# Study Guide: A Nanobody on a DUF3846 Domain

The surface covered here is a greasy patch on the target, formed by neighboring strands and a short helical stretch, with charged residues around its rim and exposed backbone along its edges. The target is a DUF3846 domain-containing protein from Mucilaginibacter sp. JRF, and the sequence shown may be only one domain of it. The binder is a nanobody, a single antibody domain that reaches its target mainly through three loops, CDR1, CDR2 and CDR3. Every structure and every outcome below is computed, not measured; the effects are judged from predicted models of the interface.

Target sequence: MHLPKVITGILIDSTKKEINVIQVENTLRAICPLLDCKKIIELKLDGNTLCLDEQGLLDQSLDKKHFRFFEIQFKGNGLVLGKIKNGEFTNVSKSVAWVSERVTFL

Starting design: QVQLVESGGGLVQAGDSLRLSCAASGRTDGIIWMGWFRQAPGKERERVASIFLIFGSTDYADSVKGRFTISRDNAKRTLYLQMNTLKPEDTAVYYCAAVDRDGKTYWGQGTQVTVSS

Predicted structure:
């Protein structure tokens, strides 16, 4: 039996105000808890993908901590993964430093 | 302060195409994300297609990939959804949504799309 592939990502943790390299199974079941969400939305980032809580964009009443990235305010956590290939995420190619320089916790 | 008005819905036959429009008015210069949602009777509202205006990044639900195309005319402040090869399961009320840079969300009142077989 083969287990789901584990990939490397960068977690933007709005509650802890931390940005860390993580390992995660390449499945929505494993990714969604990191974002505290049921559905993700994806922003393509110059060869990478920022995964976000869909409800964090849509629900003004959502009580979550925020971060700002590229002058955009997002509710909850963010997860930076690599480019999508063949319908699957890949390992992040950006560094923690690259992400940290572009994030402000709110 | 942002108002969204959908148009272009109607009754069409399976296999037809239809183009929805969402006109944005008011203080639209801070909008960073727009999307189309749909809700069929007895079902939860679901995202169909969306666009982050930064980099023009688009995202589609699996059920519409290859058939629907989201686009925006920035000069006219209008969001479009081109719906090709329509199926009866595409029948729903379609809603336009927008998010500004401060995280505030705006919704339109919806336009009905009905696809008969």
């Amino acid at each position: 039996m083969h287990l789901p592939k584990v990939i490397t990502g960068i977690l933007i943790d709005s509650t802890k105000k931390e940005i860390n390299v993580i390992q995660v199974e390449n499945t929505l079941r494993a990714i969604c808890p990191l974002l505290d969400c049921k559905k993700i939305i994806e922003l393509k980032l110059d060869g990478n993908t920022l995964c976000l809580d869909e409800q964090g964009l849509l629900d003004q009443s959502l009580d979550k901590k925020h971060f700002r990235f590229f002058e955009i305010q997002f509710k909850g956590n963010g997860l930076v993964l690599g480019k999508i290939k063949n319908g699957e995420f890949t390992n992040v190619s950006k560094s923690v430093a690259w992400v940290s320089e572009r994030v402000t916790f709110l | 302060q942002v108002q969204l008005v959908e148009s272009g819905g109607g009754l069409v036959q399976a296999g037809d195409s239809l183009r929805l429009s969402c006109a944005a008015s008011g203080r639209t210069d801070g909008i960073i994300w727009m999307g189309w949602f749909r809700q069929a009777p007895g079902k939860e509202r679901e995202r169909v297609a969306s666009i982050f205006l930064i980099f023009g990044s688009t995202d589609y639900a699996d059920s519409v990939k290859g058939r629907f195309t989201i686009s925006r005319d920035n000069a006219k402040r209008t969001l479009y959804l081109q719906m090709n090869t329509l199926k009866p399961e595409d029948t729903a009320v379609y809603y336009c949504a927008a998010v500004d840079r401060d995280g505030k969300t705006y919704w339109g009142q919806g336009t009905q799309v009905t696809v008969s077989s």

Numbering runs sequentially along each chain. On the target, Ile41, Leu43, Ile72 and Phe74 lie in strands, while Leu57 and Leu58 lie in a helix. In the starting model, the binder's Trp33 (CDR1) and Phe52 (CDR2) cover much of this greasy ground. Binder Arg47, in the framework, forms a salt bridge with target Glu54, and CDR3 runs along target Gln60 and Gln73. Each variant below is compared with the best design so far, which is at first the starting design.

1. Problem: Binder Ser57, in CDR2, packs against target Leu43 and Lys44 and its side chain hydrogen-bonds to the backbone of Lys44. In CDR3, Arg101 shares a backbone-to-backbone hydrogen bond with target Gln73, and Gly103 has no steady contact. What happens with asparagine in place of Ser57, lysine in place of Arg101 and threonine in place of Gly103? Solution: The variant is predicted to weaken binding, so the best design so far is unchanged. The model does not settle on a placement, leaving no new contacts to read. The replacements are all polar or charged, like most of what they replace, and the old contacts do not explain the loss.

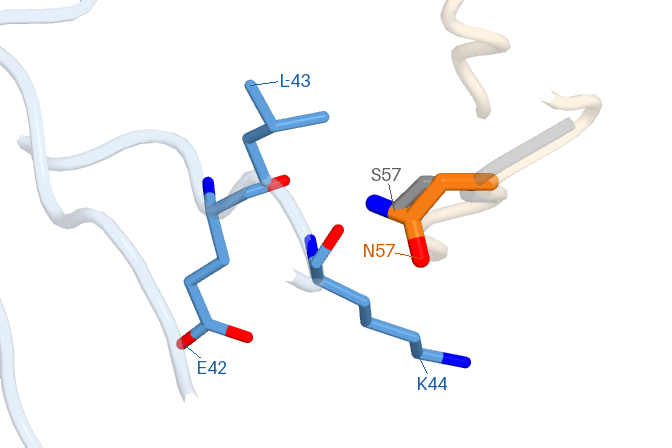
Asparagine in place of binder Ser57 (old side chain gray, new one orange), laid onto the earlier design's pose near target Glu42, Leu43 and Lys44 (blue). These views use one predicted model apiece and draw its polar contacts as dashes; the text goes by what most predictions agree on, which may be fewer bonds.

2. Problem: CDR3 is changed alone, with lysine in place of Arg101, glycine in place of Asp102 and serine in place of Lys104. Arg101 bonds backbone to backbone with target Gln73, Asp102 only grazes Gln73, and Lys104 only grazes Gln60. Does the loop tolerate this? Solution: The set is computed to be unfavorable and is not kept. No reliable contacts emerge for the new residues. Two of the old side chains contribute little contact, so the cause stays open, and the replacements cannot be judged separately.

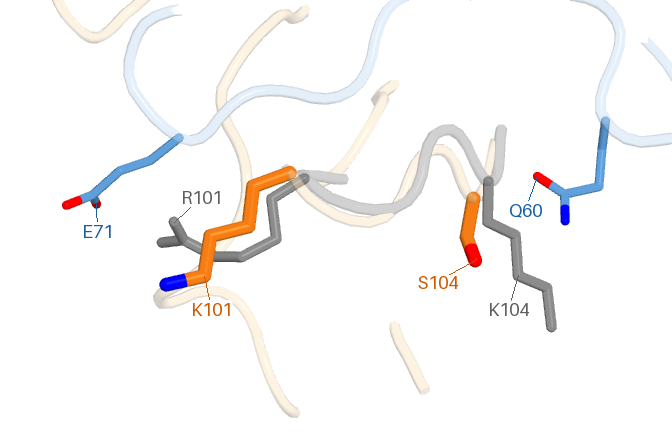
Lysine in place of binder Arg101 and serine in place of Lys104, with target Gln60 and Glu71.

3. Problem: Glutamine in place of Ser57 is the only replacement. Ser57 packs on target Leu43 and Lys44 and hydrogen-bonds to the Lys44 backbone. Can a longer polar side chain do the same job? Solution: A predicted loss; Ser57 stays in the best design so far. The modelled position of Gln57 is too uncertain to interpret. Perhaps the extra length is poorly accommodated in this particular setting.

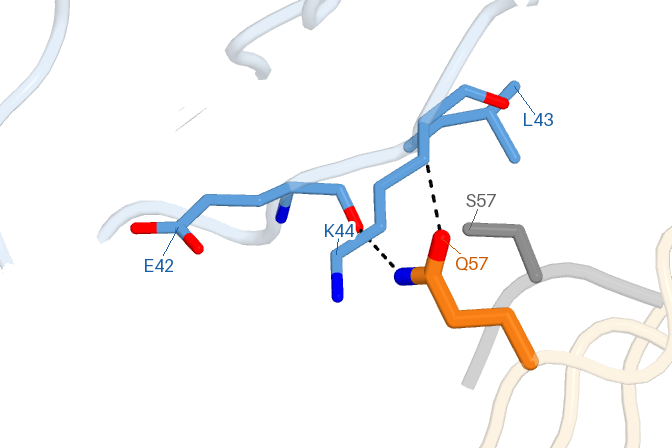
Glutamine in place of binder Ser57, near target Glu42, Leu43 and Lys44.

4. Problem: Phe52, in CDR2, packs against target Leu43, Leu57 and Phe74. Valine takes its place, and isoleucine takes the place of Gly103, which has no steady contact. How does the pair fare? Solution: It is expected to reduce affinity, and the best design so far stands. The new contacts cannot be resolved. Valine is greasy but smaller and has no ring, so it may cover less of the patch, though the isoleucine could also be at fault.

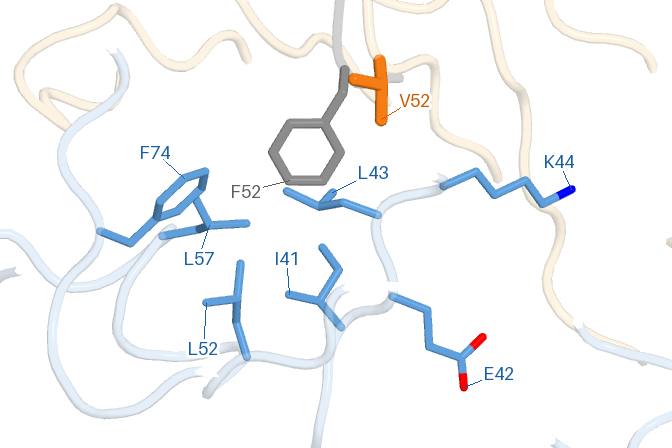
Valine in place of binder Phe52, among target Ile41, Leu43, Leu57 and Phe74.

5. Problem: Ile32, in CDR1, packs on target Ile72. What does leucine in place of Ile32 do, with nothing else changed? Solution: The replacement is predicted to be harmful and is dropped. The model gives no dependable view of Leu32. Both side chains are greasy and of similar size, so the listed contact does not explain the result.

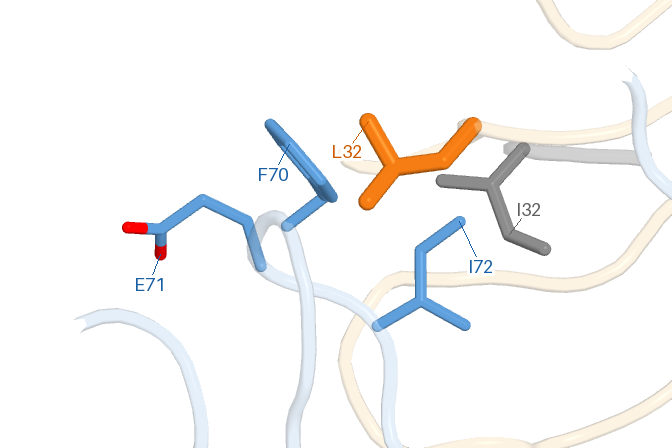
Leucine in place of binder Ile32, near target Phe70, Glu71 and Ile72.

6. Problem: Three replacements come together: threonine in place of Phe52, glycine in place of Asp102 and asparagine in place of Lys104. Phe52 packs on target Leu43, Leu57 and Phe74; Asp102 and Lys104 make only slight contact with Gln73 and Gln60. Is the combination an improvement? Solution: No, it is predicted to weaken binding, and none of it is carried forward. The interface is not modelled with enough certainty to name new contacts. A small, partly polar threonine suits greasy neighbors less well, which may contribute, but the three effects are not separated.

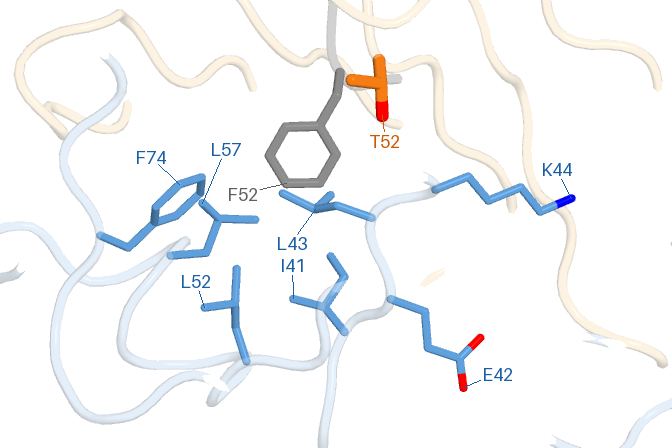
Threonine in place of binder Phe52, among target Ile41, Leu43, Leu57 and Phe74.

7. Problem: Phe55, in CDR2, packs against target Phe70. Would tryptophan in place of Phe55, a larger aromatic, serve better? Solution: This single replacement is computed to be unfavorable, so Phe55 remains. Where Trp55 would sit is unclear. One possible reason is that the added bulk is hard to fit here.

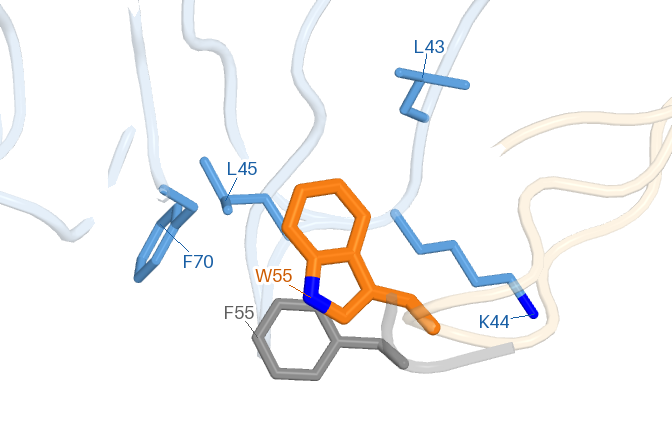
Tryptophan in place of binder Phe55, near target Leu43, Lys44, Leu45 and Phe70.

8. Problem: Tyrosine in place of Phe52 keeps the aromatic ring and adds a hydroxyl group. The old residue lies against target Leu43, Leu57 and Phe74. Does the hydroxyl matter? Solution: The variant is expected to reduce affinity, and Phe52 is retained. No trustworthy contacts are available for Tyr52. A polar group placed among greasy side chains is a plausible cost.

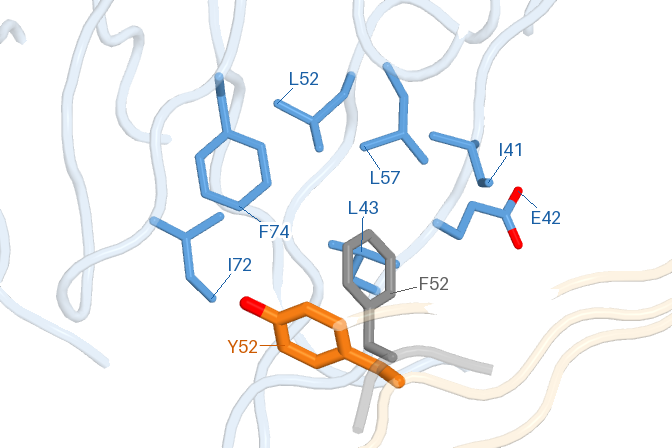
Tyrosine in place of binder Phe52, among target Leu43, Leu57, Ile72 and Phe74.

9. Problem: Leucine in place of Ile32, phenylalanine in place of Trp33 and methionine in place of Phe52 alter the greasy contacts at once. Ile32 touches target Ile72; Trp33 packs on Ile41, Leu57 and Leu58; Phe52 packs on Leu43, Leu57 and Phe74. What is the joint effect? Solution: A predicted loss, with the best design so far unchanged. The replacements have no clearly defined contacts. Leucine at 32 is already unfavorable alone, which may account for part of this; the shares of the other two are unknown.

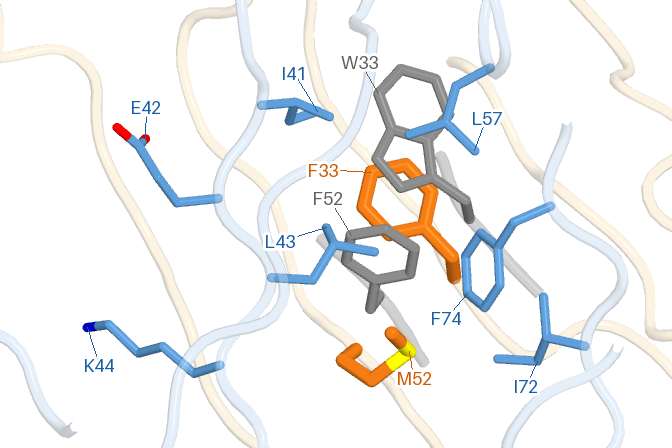
Phenylalanine in place of binder Trp33 and methionine in place of Phe52, with target Ile41, Leu43, Leu57 and Phe74.

10. Problem: CDR3 receives glutamate in place of Asp102, glycine in place of Lys104 and isoleucine in place of Thr105. Asp102 and Lys104 have only marginal contacts, with target Gln73 and Gln60. Thr105 hydrogen-bonds through its side chain to the Leu58 backbone and through its own backbone to Gln60, which it also packs against. What follows? Solution: The set is predicted to be harmful and is set aside. Its new contacts remain undefined. Isoleucine's side chain cannot hydrogen-bond, so losing that link is a likely factor, though not an isolated one.

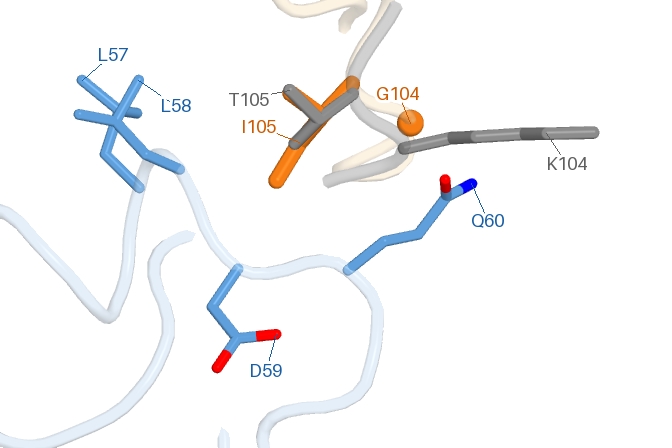
Isoleucine in place of binder Thr105 and glycine in place of Lys104, near target Leu57, Leu58, Asp59 and Gln60.

11. Problem: CDR2 takes arginine in place of Phe52, threonine in place of Ser57 and glutamate in place of Asp59. Phe52 packs on target Leu43, Leu57 and Phe74; Ser57 touches Leu43 and Lys44 and bonds to the Lys44 backbone; Asp59 bonds to the Glu42 backbone despite the like charge nearby. How well is this absorbed? Solution: Badly: a large predicted loss, and the best design so far is kept. The model offers no firm replacement contacts. A charged arginine in greasy surroundings is the likeliest contributor, but the trio is not untangled.

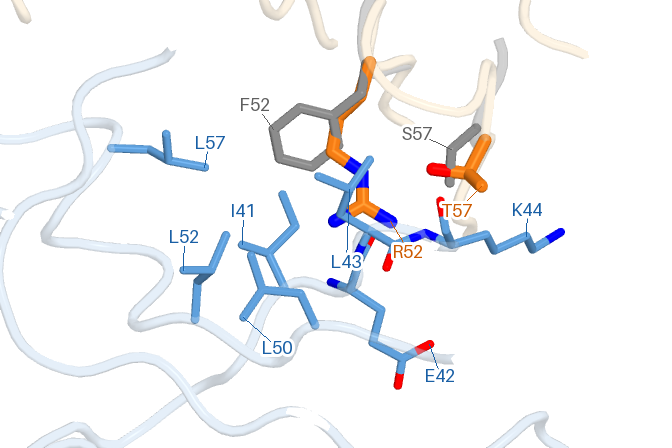
Arginine in place of binder Phe52 and threonine in place of Ser57, laid onto the earlier design's pose near target Ile41, Leu43, Lys44 and Leu57.

12. Problem: Asparagine replaces Ile32, tryptophan replaces Leu53 and asparagine replaces Ser57. Ile32 packs on target Ile72, Leu53 has no steady contact, and Ser57 touches Leu43 and Lys44 while bonding to the Lys44 backbone. Does this help? Solution: It is computed to be unfavorable, so all three old residues stay. Nothing definite can be said of the new contacts. Polar asparagine is a poor match for greasy Ile72, a possible but unseparated cause.

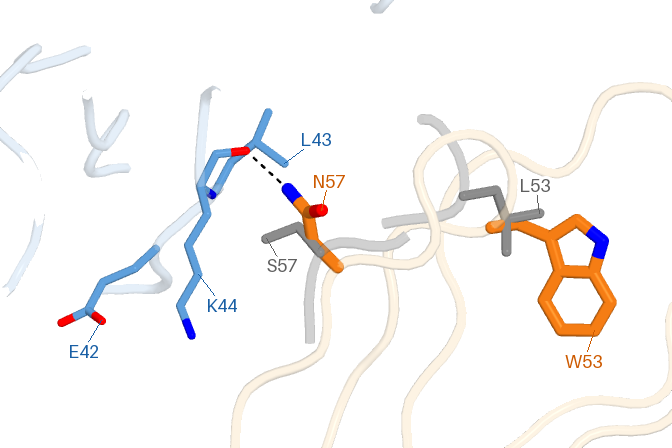
Asparagine in place of binder Ser57 and tryptophan in place of Leu53, near target Glu42, Leu43 and Lys44.

13. Problem: Phenylalanine in place of Trp33 is tried alone. Trp33 packs against target Ile41, Leu57 and Leu58. Is a smaller aromatic enough? Solution: It is predicted to strengthen binding, and Phe33 joins the best design so far. Phe33 still packs on Ile41 and Leu57 but no longer on Leu58. The smaller ring may simply fit better; the contacts themselves show no gain.

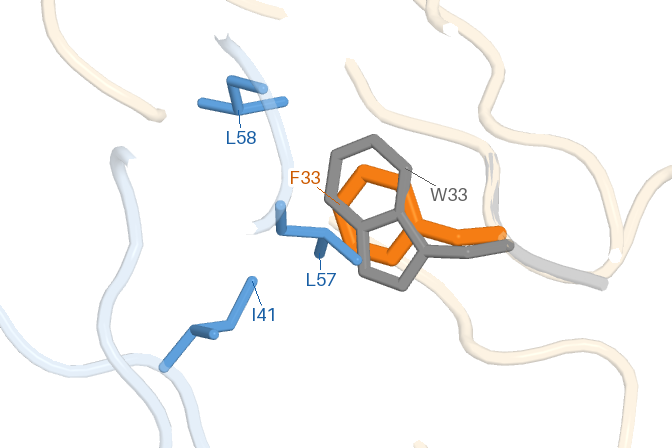
Phenylalanine in place of binder Trp33, with target Ile41, Leu57 and Leu58.

14. Problem: With Phe33 in place, glutamine replaces Ser57, serine replaces Asp102 and serine replaces Gly103. Ser57 now packs on target Lys44 and bonds to its backbone; Asp102 grazes Gln73; Gly103 lightly touches Gln60, Gln73 and Lys75. What does the group do? Solution: It is expected to enhance affinity, and all three are carried forward. Gln57's side chain bonds to the backbones of Glu42 and Lys44, and Ser103 packs on Gln73. Elsewhere, binder Trp107 gains a bond to the Leu58 backbone, while Phe55 leaves Phe70 and Thr58 loses a backbone bond to Lys44. Glutamine's longer polar side chain may help here, but it loses alone in the starting design, so the gain belongs to the group.

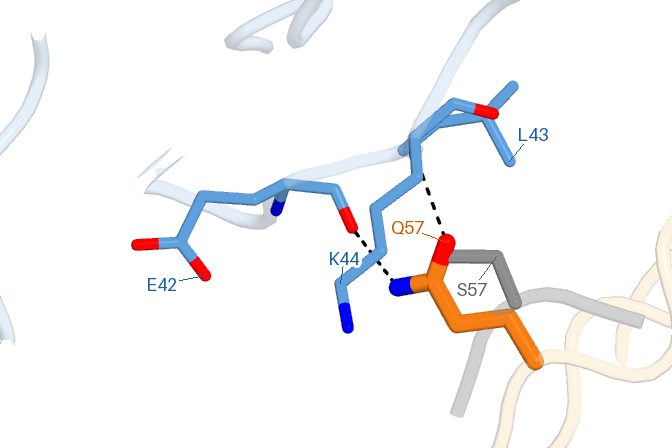
Glutamine in place of binder Ser57, near target Glu42, Leu43 and Lys44.

15. Problem: Lys104 barely meets target Gln60. What does asparagine in place of Lys104 change by itself? Solution: A predicted gain, so Asn104 enters the best design so far. Asn104 hydrogen-bonds to Gln60, and binder Arg101 now packs on Ile72. A polar partner for polar Gln60 is a reasonable explanation.

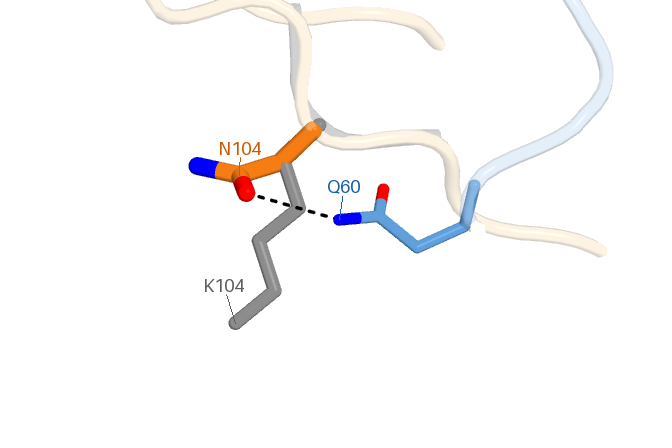
Asparagine in place of binder Lys104, with target Gln60.

16. Problem: Leucine replaces Phe52 and serine replaces Gln57. Phe52 now packs on target Ile41, Leu43 and Leu57, while Gln57 packs on Lys44 and bonds to the backbones of Glu42 and Lys44. Can CDR2 manage with smaller side chains? Solution: The pair is predicted to weaken binding greatly and is rejected. Its contacts cannot be pinned down. Leucine lacks the ring and serine is shorter, so both may lose reach, in unknown proportions.

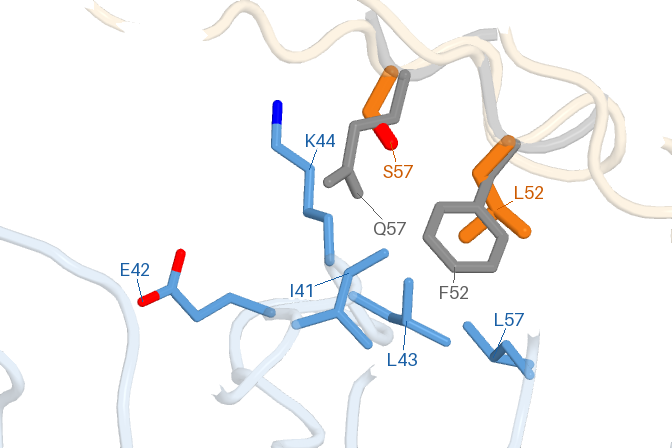
Leucine in place of binder Phe52 and serine in place of Gln57, among target Ile41, Glu42, Leu43, Lys44 and Leu57.

17. Problem: Lysine replaces Arg101, phenylalanine replaces Ser103 and isoleucine replaces Thr105. Arg101 packs on target Ile72 and pairs with the Gln73 backbone; Ser103 packs on Gln73 and Lys75; Thr105 packs on Leu58 and Gln60, bonds through its side chain to the Leu57 backbone and through its own backbone to Gln60. What is the result? Solution: The variant is computed to be strongly unfavorable, and the best design so far holds. No new arrangement is modelled with conviction. Isoleucine again cannot supply a side-chain hydrogen bond, a probable but not proven part of the loss.

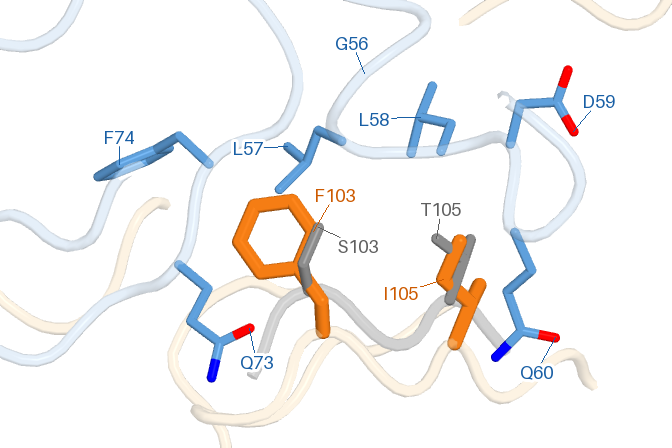
Phenylalanine in place of binder Ser103 and isoleucine in place of Thr105, near target Leu57, Leu58, Gln60 and Gln73.

18. Problem: Tryptophan replaces Ile32, which packs on target Ile72, and isoleucine replaces Thr58, which has no steady contact. Does the pair add anything? Solution: It is predicted to be helpful, and both replacements are kept. Trp32 packs on Leu57, Ile72 and Phe74, Phe55 gains contact with Ile72, and Phe52 gives up Leu57. The large aromatic side chain probably covers more of the greasy patch. Ile58 still lacks a steady contact, and its share is unknown.

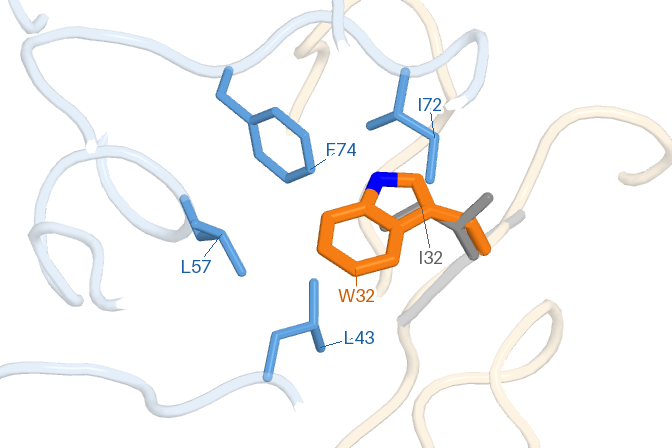
Tryptophan in place of binder Ile32, with target Leu43, Leu57, Ile72 and Phe74.

The last variant is the best overall. It carries Trp32, Phe33, Gln57, Ile58, Ser102, Ser103 and Asn104, and is predicted to bind far better than the starting design, with a confidently modelled interface.

Final design: QVQLVESGGGLVQAGDSLRLSCAASGRTDGIWFMGWFRQAPGKERERVASIFLIFGQIDYADSVKGRFTISRDNAKRTLYLQMNTLKPEDTAVYYCAAVDRSSNTYWGQGTQVTVSS

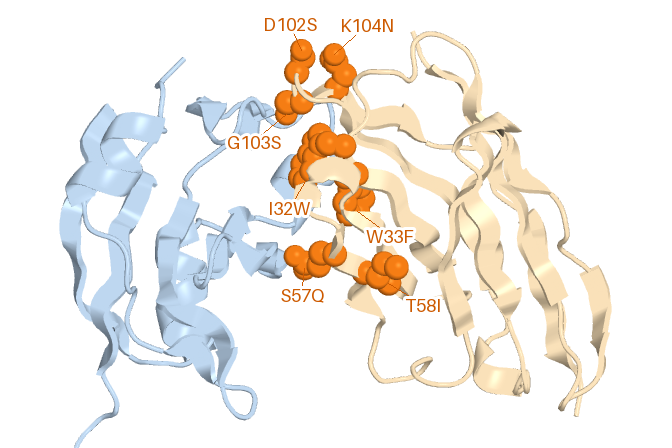
The whole final complex, target pale blue and binder pale orange, with the side chains that differ from the start as orange spheres.

What does this target want from a binder? The predictions favor aromatic side chains over the greasy patch around target Ile41, Leu43, Leu57, Ile72 and Phe74. At binder position 52, phenylalanine outlasts every replacement tried; only tyrosine is tested alone, but smaller, polar and charged residues all appear in losing variants. Position 33 favors phenylalanine over tryptophan, whereas position 55 favors the reverse choice's loser, keeping phenylalanine and rejecting tryptophan. Position 32 does well with tryptophan, albeit alongside Ile58, and poorly with leucine.

Along the edges, the predictions favor polar side chains that meet exposed backbone or target Gln60. Asparagine at 104 is the clearest case, since it gains alone, although it also appears in an earlier losing group. Glutamine at 57 depends on its setting: it loses alone at the start and gains later in company. Threonine at 105 is best left in place, because isoleucine appears only in losing groups, and the same caution covers lysine at 101. Arg47, with its salt bridge to target Glu54, is never varied, so its value is untested. Above all, the predictions advise against putting charge or extra polarity at position 52, and against assuming that a bigger aromatic is always a better one.